# Designing a minibinder for a streptococcal DNA-binding protein

The target is a sigma factor-like helix-turn-helix DNA-binding protein from Streptococcus.

Target sequence: MVVNNKLKRLKIIGELLQLQQATLKDIKSIASNMSDSRLLEDTERQIATEVEKLSRERSVILSEVANLKSDKQIEIIKLRYLNGYKWDRVAYVMGISINTVYKYHRQAIENLKK

Starting binder: MTKIILKIVKAELQKALASNPAFFRDLNKLAVEFAEIMVELEEEEEDPDGDKKEIKKLKKKLKKALKKIEKALDKYKKEN

Backbone model:
Amino acid sequence: MVVNNKLKRLKIIGELLQLQQATLKDIKSIASNMSDSRLLEDTERQIATEVEKLSRERSVILSEVANLKSDKQIEIIKLRYLNGYKWDRVAYVMGISINTVYKYHRQAIENLKK
Amino acid sequence: MTKIILKIVKAELQKALASNPAFFRDLNKLAVEFAEIMVELEEEEEDPDGDKKEIKKLKKKLKKALKKIEKALDKYKKEN
Repeated sequence: MVVNNKLKRLKIIGELLQLQQATLKDIKSIASNMSDSRLLEDTERQIATEVEKLSRERSVILSEVANLKSDKQIEIIKLRYLNGYKWDRVAYVMGISINTVYKYHRQAIENLKK
Repeated sequence: MTKIILKIVKAELQKALASNPAFFRDLNKLAVEFAEIMVELEEEEEDPDGDKKEIKKLKKKLKKALKKIEKALDKYKKEN
């Protein structure tokens, strides 16, 4: 299986964590108002397991990012995939051309393929 | 448009969670699939090196994921 873009996966994990963590919060609120919450116990356990798996996968990818030898590559990843900046804003914040940002991005993707 | 769809699906998930946890679990799985494809498409479209064939494939996948959600919602309404 080709994991062709761990950075794309990192962004996906962020979206899924937002959804599932909000769901856990809702489950706890609803469960406090139910007389029989046994079915919610299974659902809560299932969602919590998903959150745990996603968090572990996120941590693995972030540790690989932290091992990149280029501070520029690390900073681009943080700005784009953690802070959610559009590419032109990444270039603006870093004080470099957008083409240089794209170059670092391509290098980061290549360095994370293993 | 896809953000509006996700907002609608999220509202349906909240309703299902309170009234039908089994249906919630089915719908949540479909919502996760839709969200994954949505993010993947957005990232490919914003990538200057993005692949036009992959974008086309992802748009088709997104359409299919939406149809699965629509079918699940229709089935639930008919049964309740």

All structures and binding effects here are predicted by computation, not measured in a laboratory.

## The second helix and the loop beyond it

In the binder, F24 rests on target T23, T43 and I47, R25 hydrogen-bonds to target T43, and V39 sits against target K11, I12 and E15. Would the F24→T/R25→Q/V39→E variant bind more weakly than the starting design, or more strongly?

More weakly, the prediction says, so the start stands. Threonine only grazes target T43, glutamine bonds to target Q46, and glutamate pairs with target K11 but lies near E15. Lost aromatic packing and charge repulsion are both plausible costs.

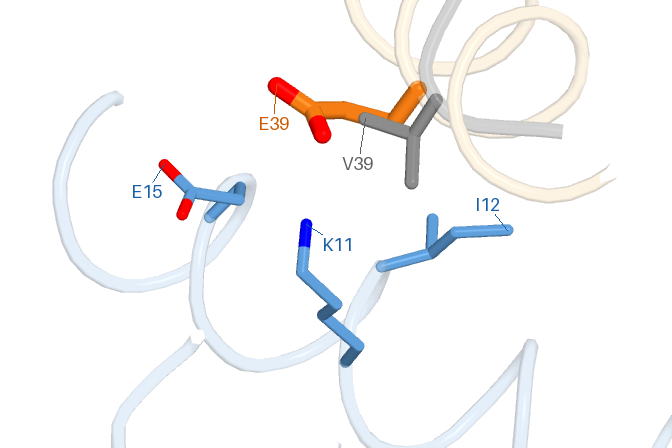
V39→E beside target K11, I12 and E15, with the old side chain gray, the new one orange and target residues blue. Here and below, any dashes link polar atoms that lie close in one sampled model; only those that persist from model to model count as bonds in the text.

Binder K3 has no steady contact, E43 forms salt bridges with target K11 and R80 and a hydrogen bond with Y81, and binder D49 pairs with target R106. Is K3→R/E43→L/D49→R tolerated without loss of affinity?

Yes, and predicted affinity even improves, so all three edits carry forward. R3 pairs with target E15. L43 lies against target K8 and K11, with a backbone hydrogen bond to R80. R49 reaches target Y102 and H105, while binder D47 engages target W87. Leucine may suit the lysines' hydrocarbon stems, though no edit can claim the gain alone.

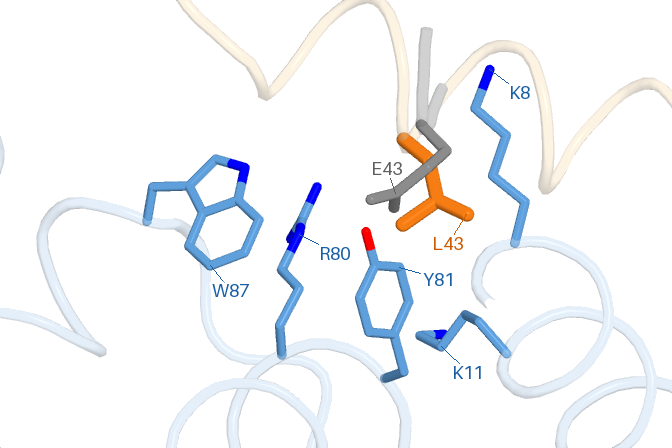
E43→L among target K8, K11, R80, Y81 and W87.

Binder M1 has no steady partner, R25 touches target T43 and Q46, and R49 meets target Y102 and H105. So, M1→S/R25→L/R49→D: good idea or bad idea for binding?

Neither, really. Predicted binding holds steady, and the edits are set aside. Serine stays free, leucine keeps the packing, and aspartate regains target R106 as binder D47 leaves target W87. The loop may be trading comparable contacts.

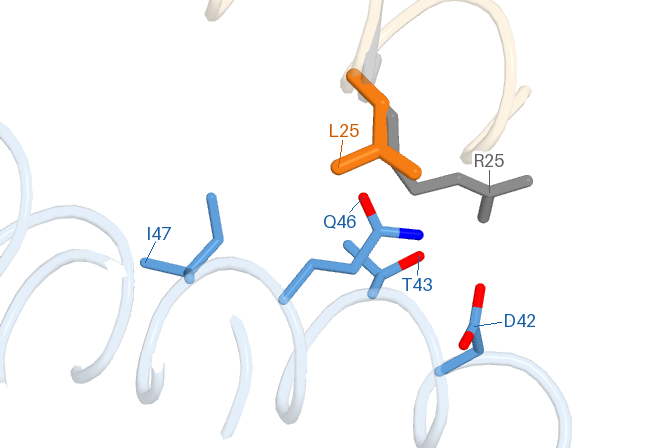
R25→L near target D42, T43, Q46 and I47.

Binder V39 touches target K11, I12 and E15, and binder D47 hydrogen-bonds to target W87. A quick check on V39→I/D47→M: gain, loss, or wash?

A predicted wash, so neither is kept. Isoleucine retains target I12 and E15 but loses K11. Methionine lies against target W87 and H105, perhaps replacing polar bonding with similarly useful packing.

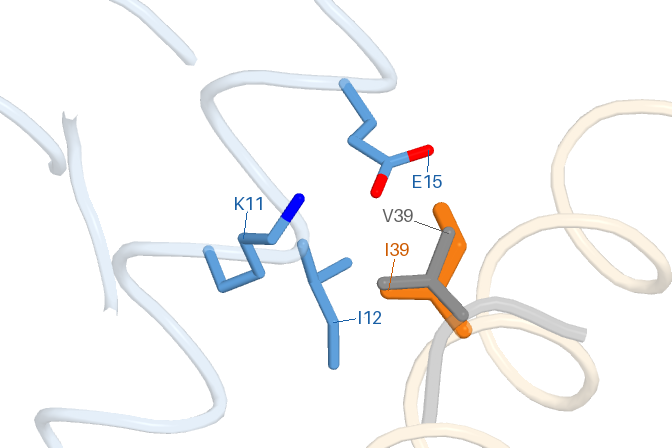
V39→I beside target K11, I12 and E15.

## Around target Q20, D26 and T43

Binder F23 makes no lasting contact, whereas R25 hydrogen-bonds to target T43. Would F23→E/R25→L bind more weakly than the best design so far, or more strongly?

Probably neither; the two are predicted to be roughly equal, and nothing changes hands. Glutamate stays off the target, and leucine rests on target T43 and Q46. Binder positions 25 and 28 both lose hydrogen bonds, which suggests those bonds are dispensable.

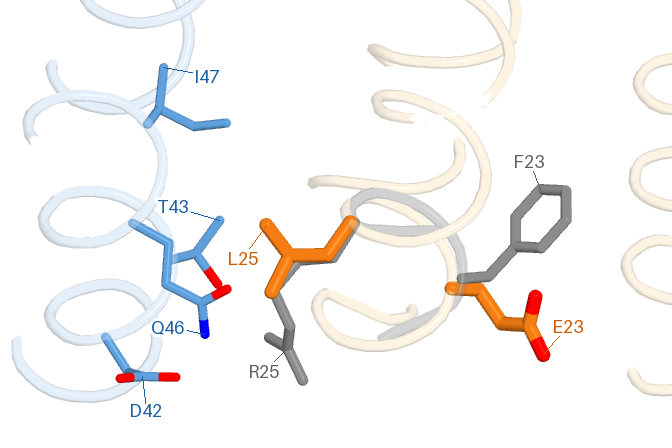
R25→L and F23→E, with target D42, T43, Q46 and I47.

Binder V32 leans on target L16, and binder R49 on target Y102 and H105. Is V32→N/R49→V tolerated without loss of affinity?

Yes, with computed affinity unchanged, though the edits are not adopted. Asparagine keeps target L16 and adds a hydrogen bond to Q20, while V49 finds no steady partner. Either the arginine contributes little or gains elsewhere offset its removal.

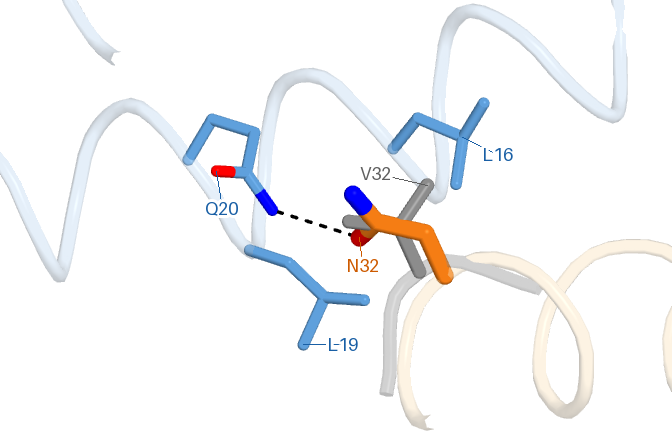
V32→N near target L16, L19 and Q20.

On the binder's first helix, K10 touches target L19, and L17 covers target D26, I27 and I30. How about K10→R/L17→V: good or bad for binding?

Neither; modelled binding holds steady, and the best design so far stays. Arginine adds a salt bridge to target D26, while the shorter valine touches target I30 and L40 but gives up D26 and I27. The charge pair may compensate for the altered packing.

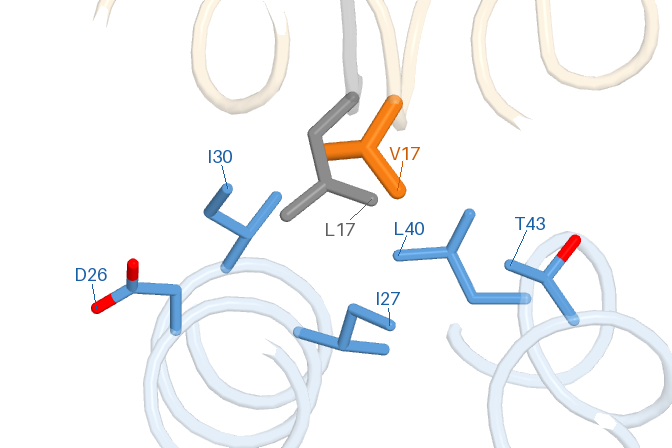
L17→V among target D26, I27, I30, L40 and T43.

Binder N20 has no steady contact, R25 meets target T43 and Q46, and R49 meets target Y102 and H105. Is N20→D/R25→L/R49→D a gain, a loss, or a wash?

A wash in the prediction, and none is retained. D20 remains free, leucine preserves the packing, and D49 merely brushes target R106. Neither of these arginines appears essential in this setting.

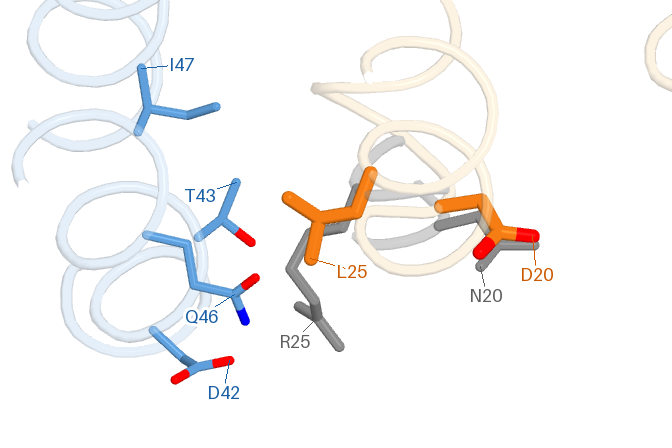
R25→L and N20→D, with target D42, T43, Q46 and I47.

Binder Q14 only skims target D26, and binder N28 hydrogen-bonds to target Q20. Would Q14→K/N28→H bind more weakly or more strongly?

More strongly, by prediction, and this becomes the best design so far. Lysine forms a salt bridge with target D26. Histidine keeps the bond to target Q20 and adds packing against I47, although binder R25 largely disengages. A complementary charge and a ring that can both bond and pack offer likely explanations, but their shares cannot be separated.

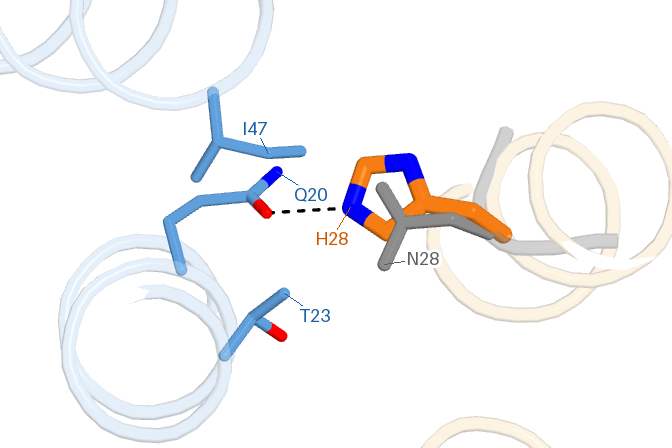
N28→H beside target Q20, T23 and I47.

## The patches at target I30 and K11

Binder A18 touches target I30, while L43 lies against target K8, K11 and Y81. Is A18→W/L43→E tolerated without loss of affinity?

No, predicted affinity is lost, and both edits are dropped. Tryptophan still reaches only target I30. Glutamate restores salt bridges to target K11 and R80 and a hydrogen bond to Y81. Those bonds may not repay the cost of stripping water from a charge, or the tryptophan may be too bulky.

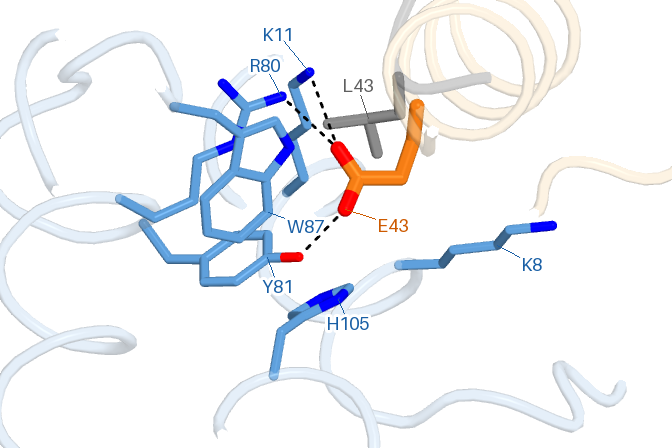
L43→E among target K8, K11, R80, Y81, W87 and H105.

Binder N20 is unengaged, V39 meets target K11, I12 and E15, and R49 meets target Y102 and H105. Now N20→D/V39→I/R49→D: good idea or bad idea?

Bad idea; predicted binding drops, and the variant is discarded. D20 stays free, isoleucine loses target K11, and D49 pairs with target R106. Binder L43 also loses target R80 and Y81. Each edit appears earlier in a neutral variant, so the combination or the changed background may matter.

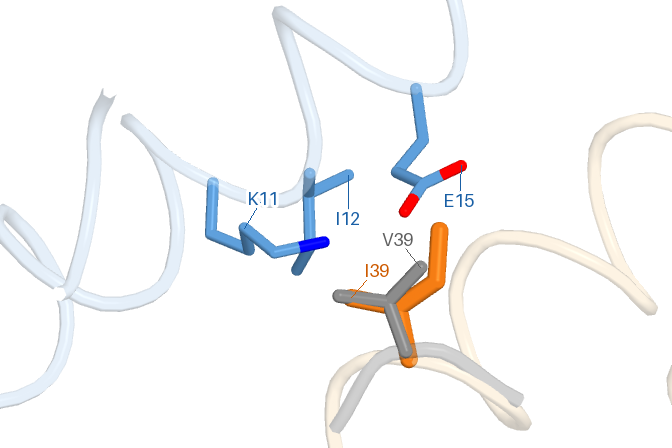
V39→I with target K11, I12 and E15.

Binder L6 grazes target E15, K14 pairs with target D26, and V39 nestles against target K11, I12 and E15. A quick check on L6→A/K14→L/V39→A: gain, loss, or wash?

A large predicted loss, so nothing is kept. A6 has no steady contact, leucine touches target D26 without a salt bridge, and A39 no longer reaches target K11. Binder R3 and K10 lose their partners too, suggesting that the first helix loosens its hold.

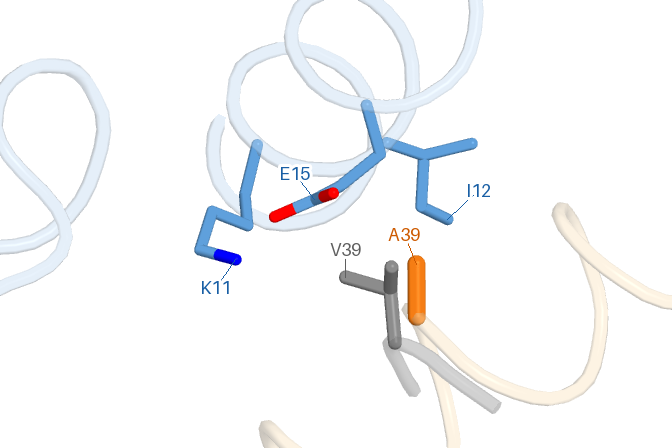
V39→A beside target K11, I12 and E15.

Binder V32 touches target L16, A35 skims target E15 and L16, and L43 rests on target K8, K11 and Y81. Would V32→F/A35→K/L43→F bind more weakly or more strongly?

More weakly is the prediction, and the edits are left behind. Yet F32 spreads over target L16, L19, Q20 and L54, lysine pairs with target E15, and F43 adds packing on target R80. Binder E36 and M38 lose some packing, so crowding is possible, but the contacts give no clear explanation.

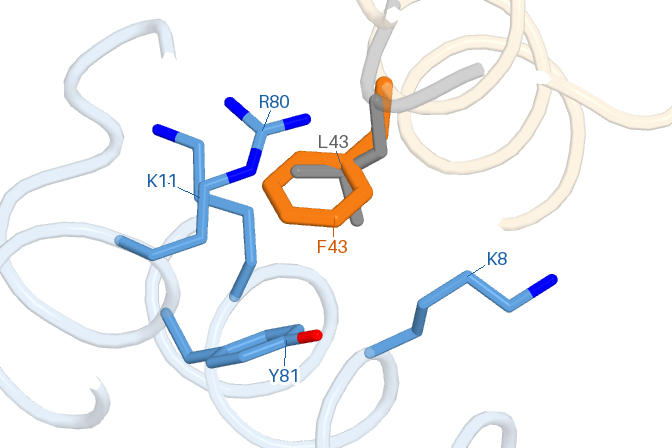
L43→F among target K8, K11, R80 and Y81.

Binder L17 covers target D26, I27 and I30, V32 touches target L16, and V39 meets target K11, I12 and E15. Is L17→R/V32→Q/V39→W tolerated without loss of affinity?

No, computed affinity falls sharply, and the variant is rejected. Arginine pairs with target D26 but loses I27, glutamine trades target L16 for Q20, and tryptophan trades target K11 for L16. The binder shifts position, and its R3 and K10 disengage. Bulky or polar replacements for compact hydrophobic residues probably disturb how the helices sit.

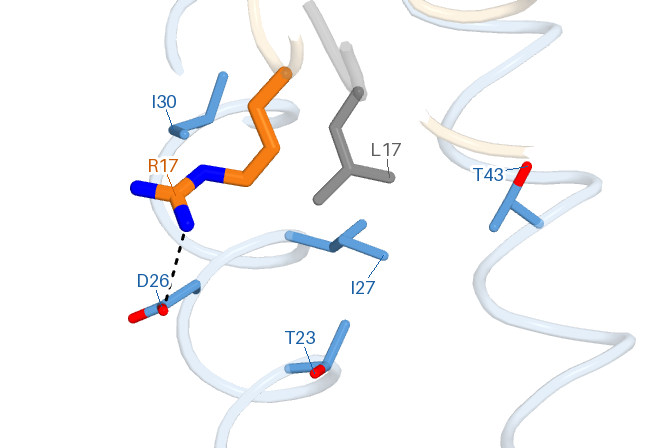
L17→R near target T23, D26, I27, I30 and T43.

## The loop by target Y102 and the edge by E15

Binder P48 brushes target Y102, while R49 rests on that ring and hydrogen-bonds to target H105. What about P48→G/R49→H: good or bad for binding?

Bad; modelled binding drops, so the loop stays as it is. Neither new residue holds a contact, and binder D47 stops packing against target W87. Since position 49 loses its contacts in an earlier neutral variant, added flexibility from glycine is a reasonable suspect.

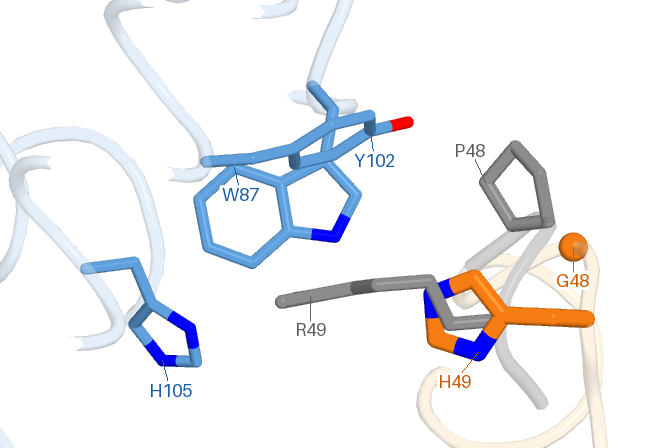
R49→H and P48→G near target W87, Y102 and H105.

Binder V32 sits on target L16, and binder M38 on target E15. Is V32→Q/M38→K a gain, a loss, or a wash?

A predicted loss, and neither edit stays. Glutamine keeps target L16 and bonds to Q20, much as the tolerated asparagine does, but lysine finds no steady partner. Binder R3 and K14 lose their salt bridges, which may account for the decline.

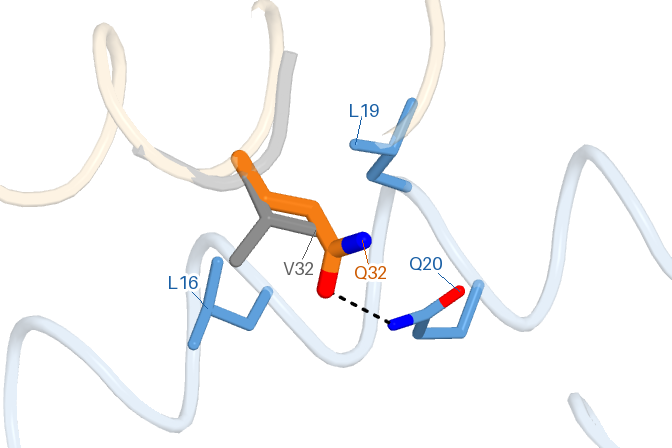
V32→Q beside target L16, L19 and Q20.

Binder K10 touches target L19, R25 now only grazes target T43 and Q46, and R49 meets target Y102 and H105. Would K10→M/R25→L/R49→D bind more weakly or more strongly?

More weakly, as computed, so the best design so far stands. Methionine keeps target L19, leucine touches target T43, and aspartate pairs with target R106. Binder L43 loses target R80 and Y81, and binder M38 loses target E15, so the cost may arise away from the edits.

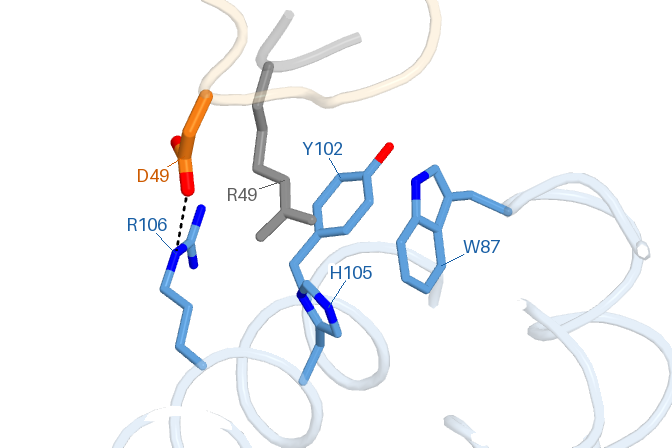
R49→D among target W87, Y102, H105 and R106.

Binder R3 pairs with target E15, close to the positive K11, and binder R49 touches target Y102 and H105. Is R3→H/R49→D tolerated without loss of affinity?

No, predicted affinity is lost, and both arginines stay. Histidine makes no steady contact, while aspartate again pairs with target R106. Because R49→D also occurs in neutral variants, the missing salt bridge to target E15 is a plausible cause, though it is not isolated.

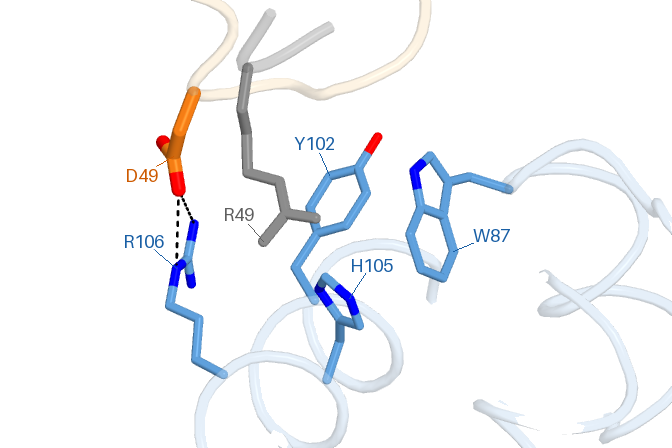
R49→D with target W87, Y102, H105 and R106.

## The whole interface

The best design overall carries K3→R/Q14→K/N28→H/E43→L/D49→R. It is predicted to bind far better than the start, with a confidently modelled interface.

Final binder: MTRIILKIVKAELKKALASNPAFFRDLHKLAVEFAEIMVELELEEEDPRGDKKEIKKLKKKLKKALKKIEKALDKYKKEN

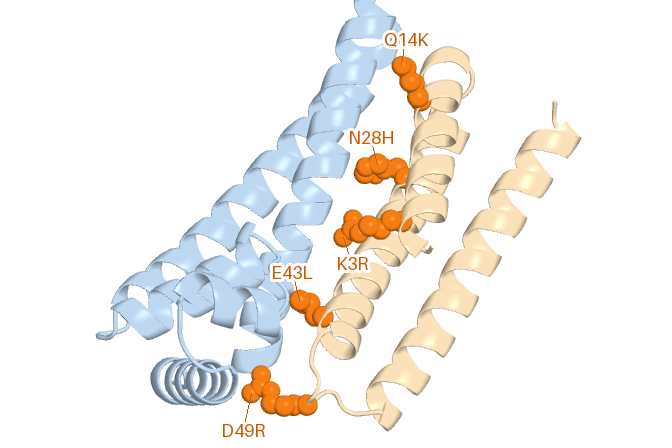
The final complex, with the target pale blue, the binder pale orange and side chains that differ from the start as orange spheres.

What does this target want from a binder? The predictions favor a hydrophobic strip of well-fitted side chains: L17 on target I27 and I30, F24 on target T23, T43 and I47, V32 on target L16, V39 on target I12, and L43 against target K8, K11 and Y81. Binder H28 adds a ring that both packs and hydrogen-bonds.

Around that strip, they favor complementary charges. Binder R3 and K14 face target E15 and D26, while binder E36, E44 and E46, all untested by edits, face target R9, K8 and R80. In the binder's loop, the favored arrangement keeps P48, with D47 at target W87. Binder position 25 appears forgiving, and position 49 only in some settings.

The predictions disfavor variants that shrink binder F24, put a charge at 17, 39 or 43, make 39 tiny or bulky, crowd the second helix with aromatic rings, or remove the first helix's salt bridges. These lessons all come from combined edits, but together they suggest that a new contact helps only when the rest of the interface stays well seated.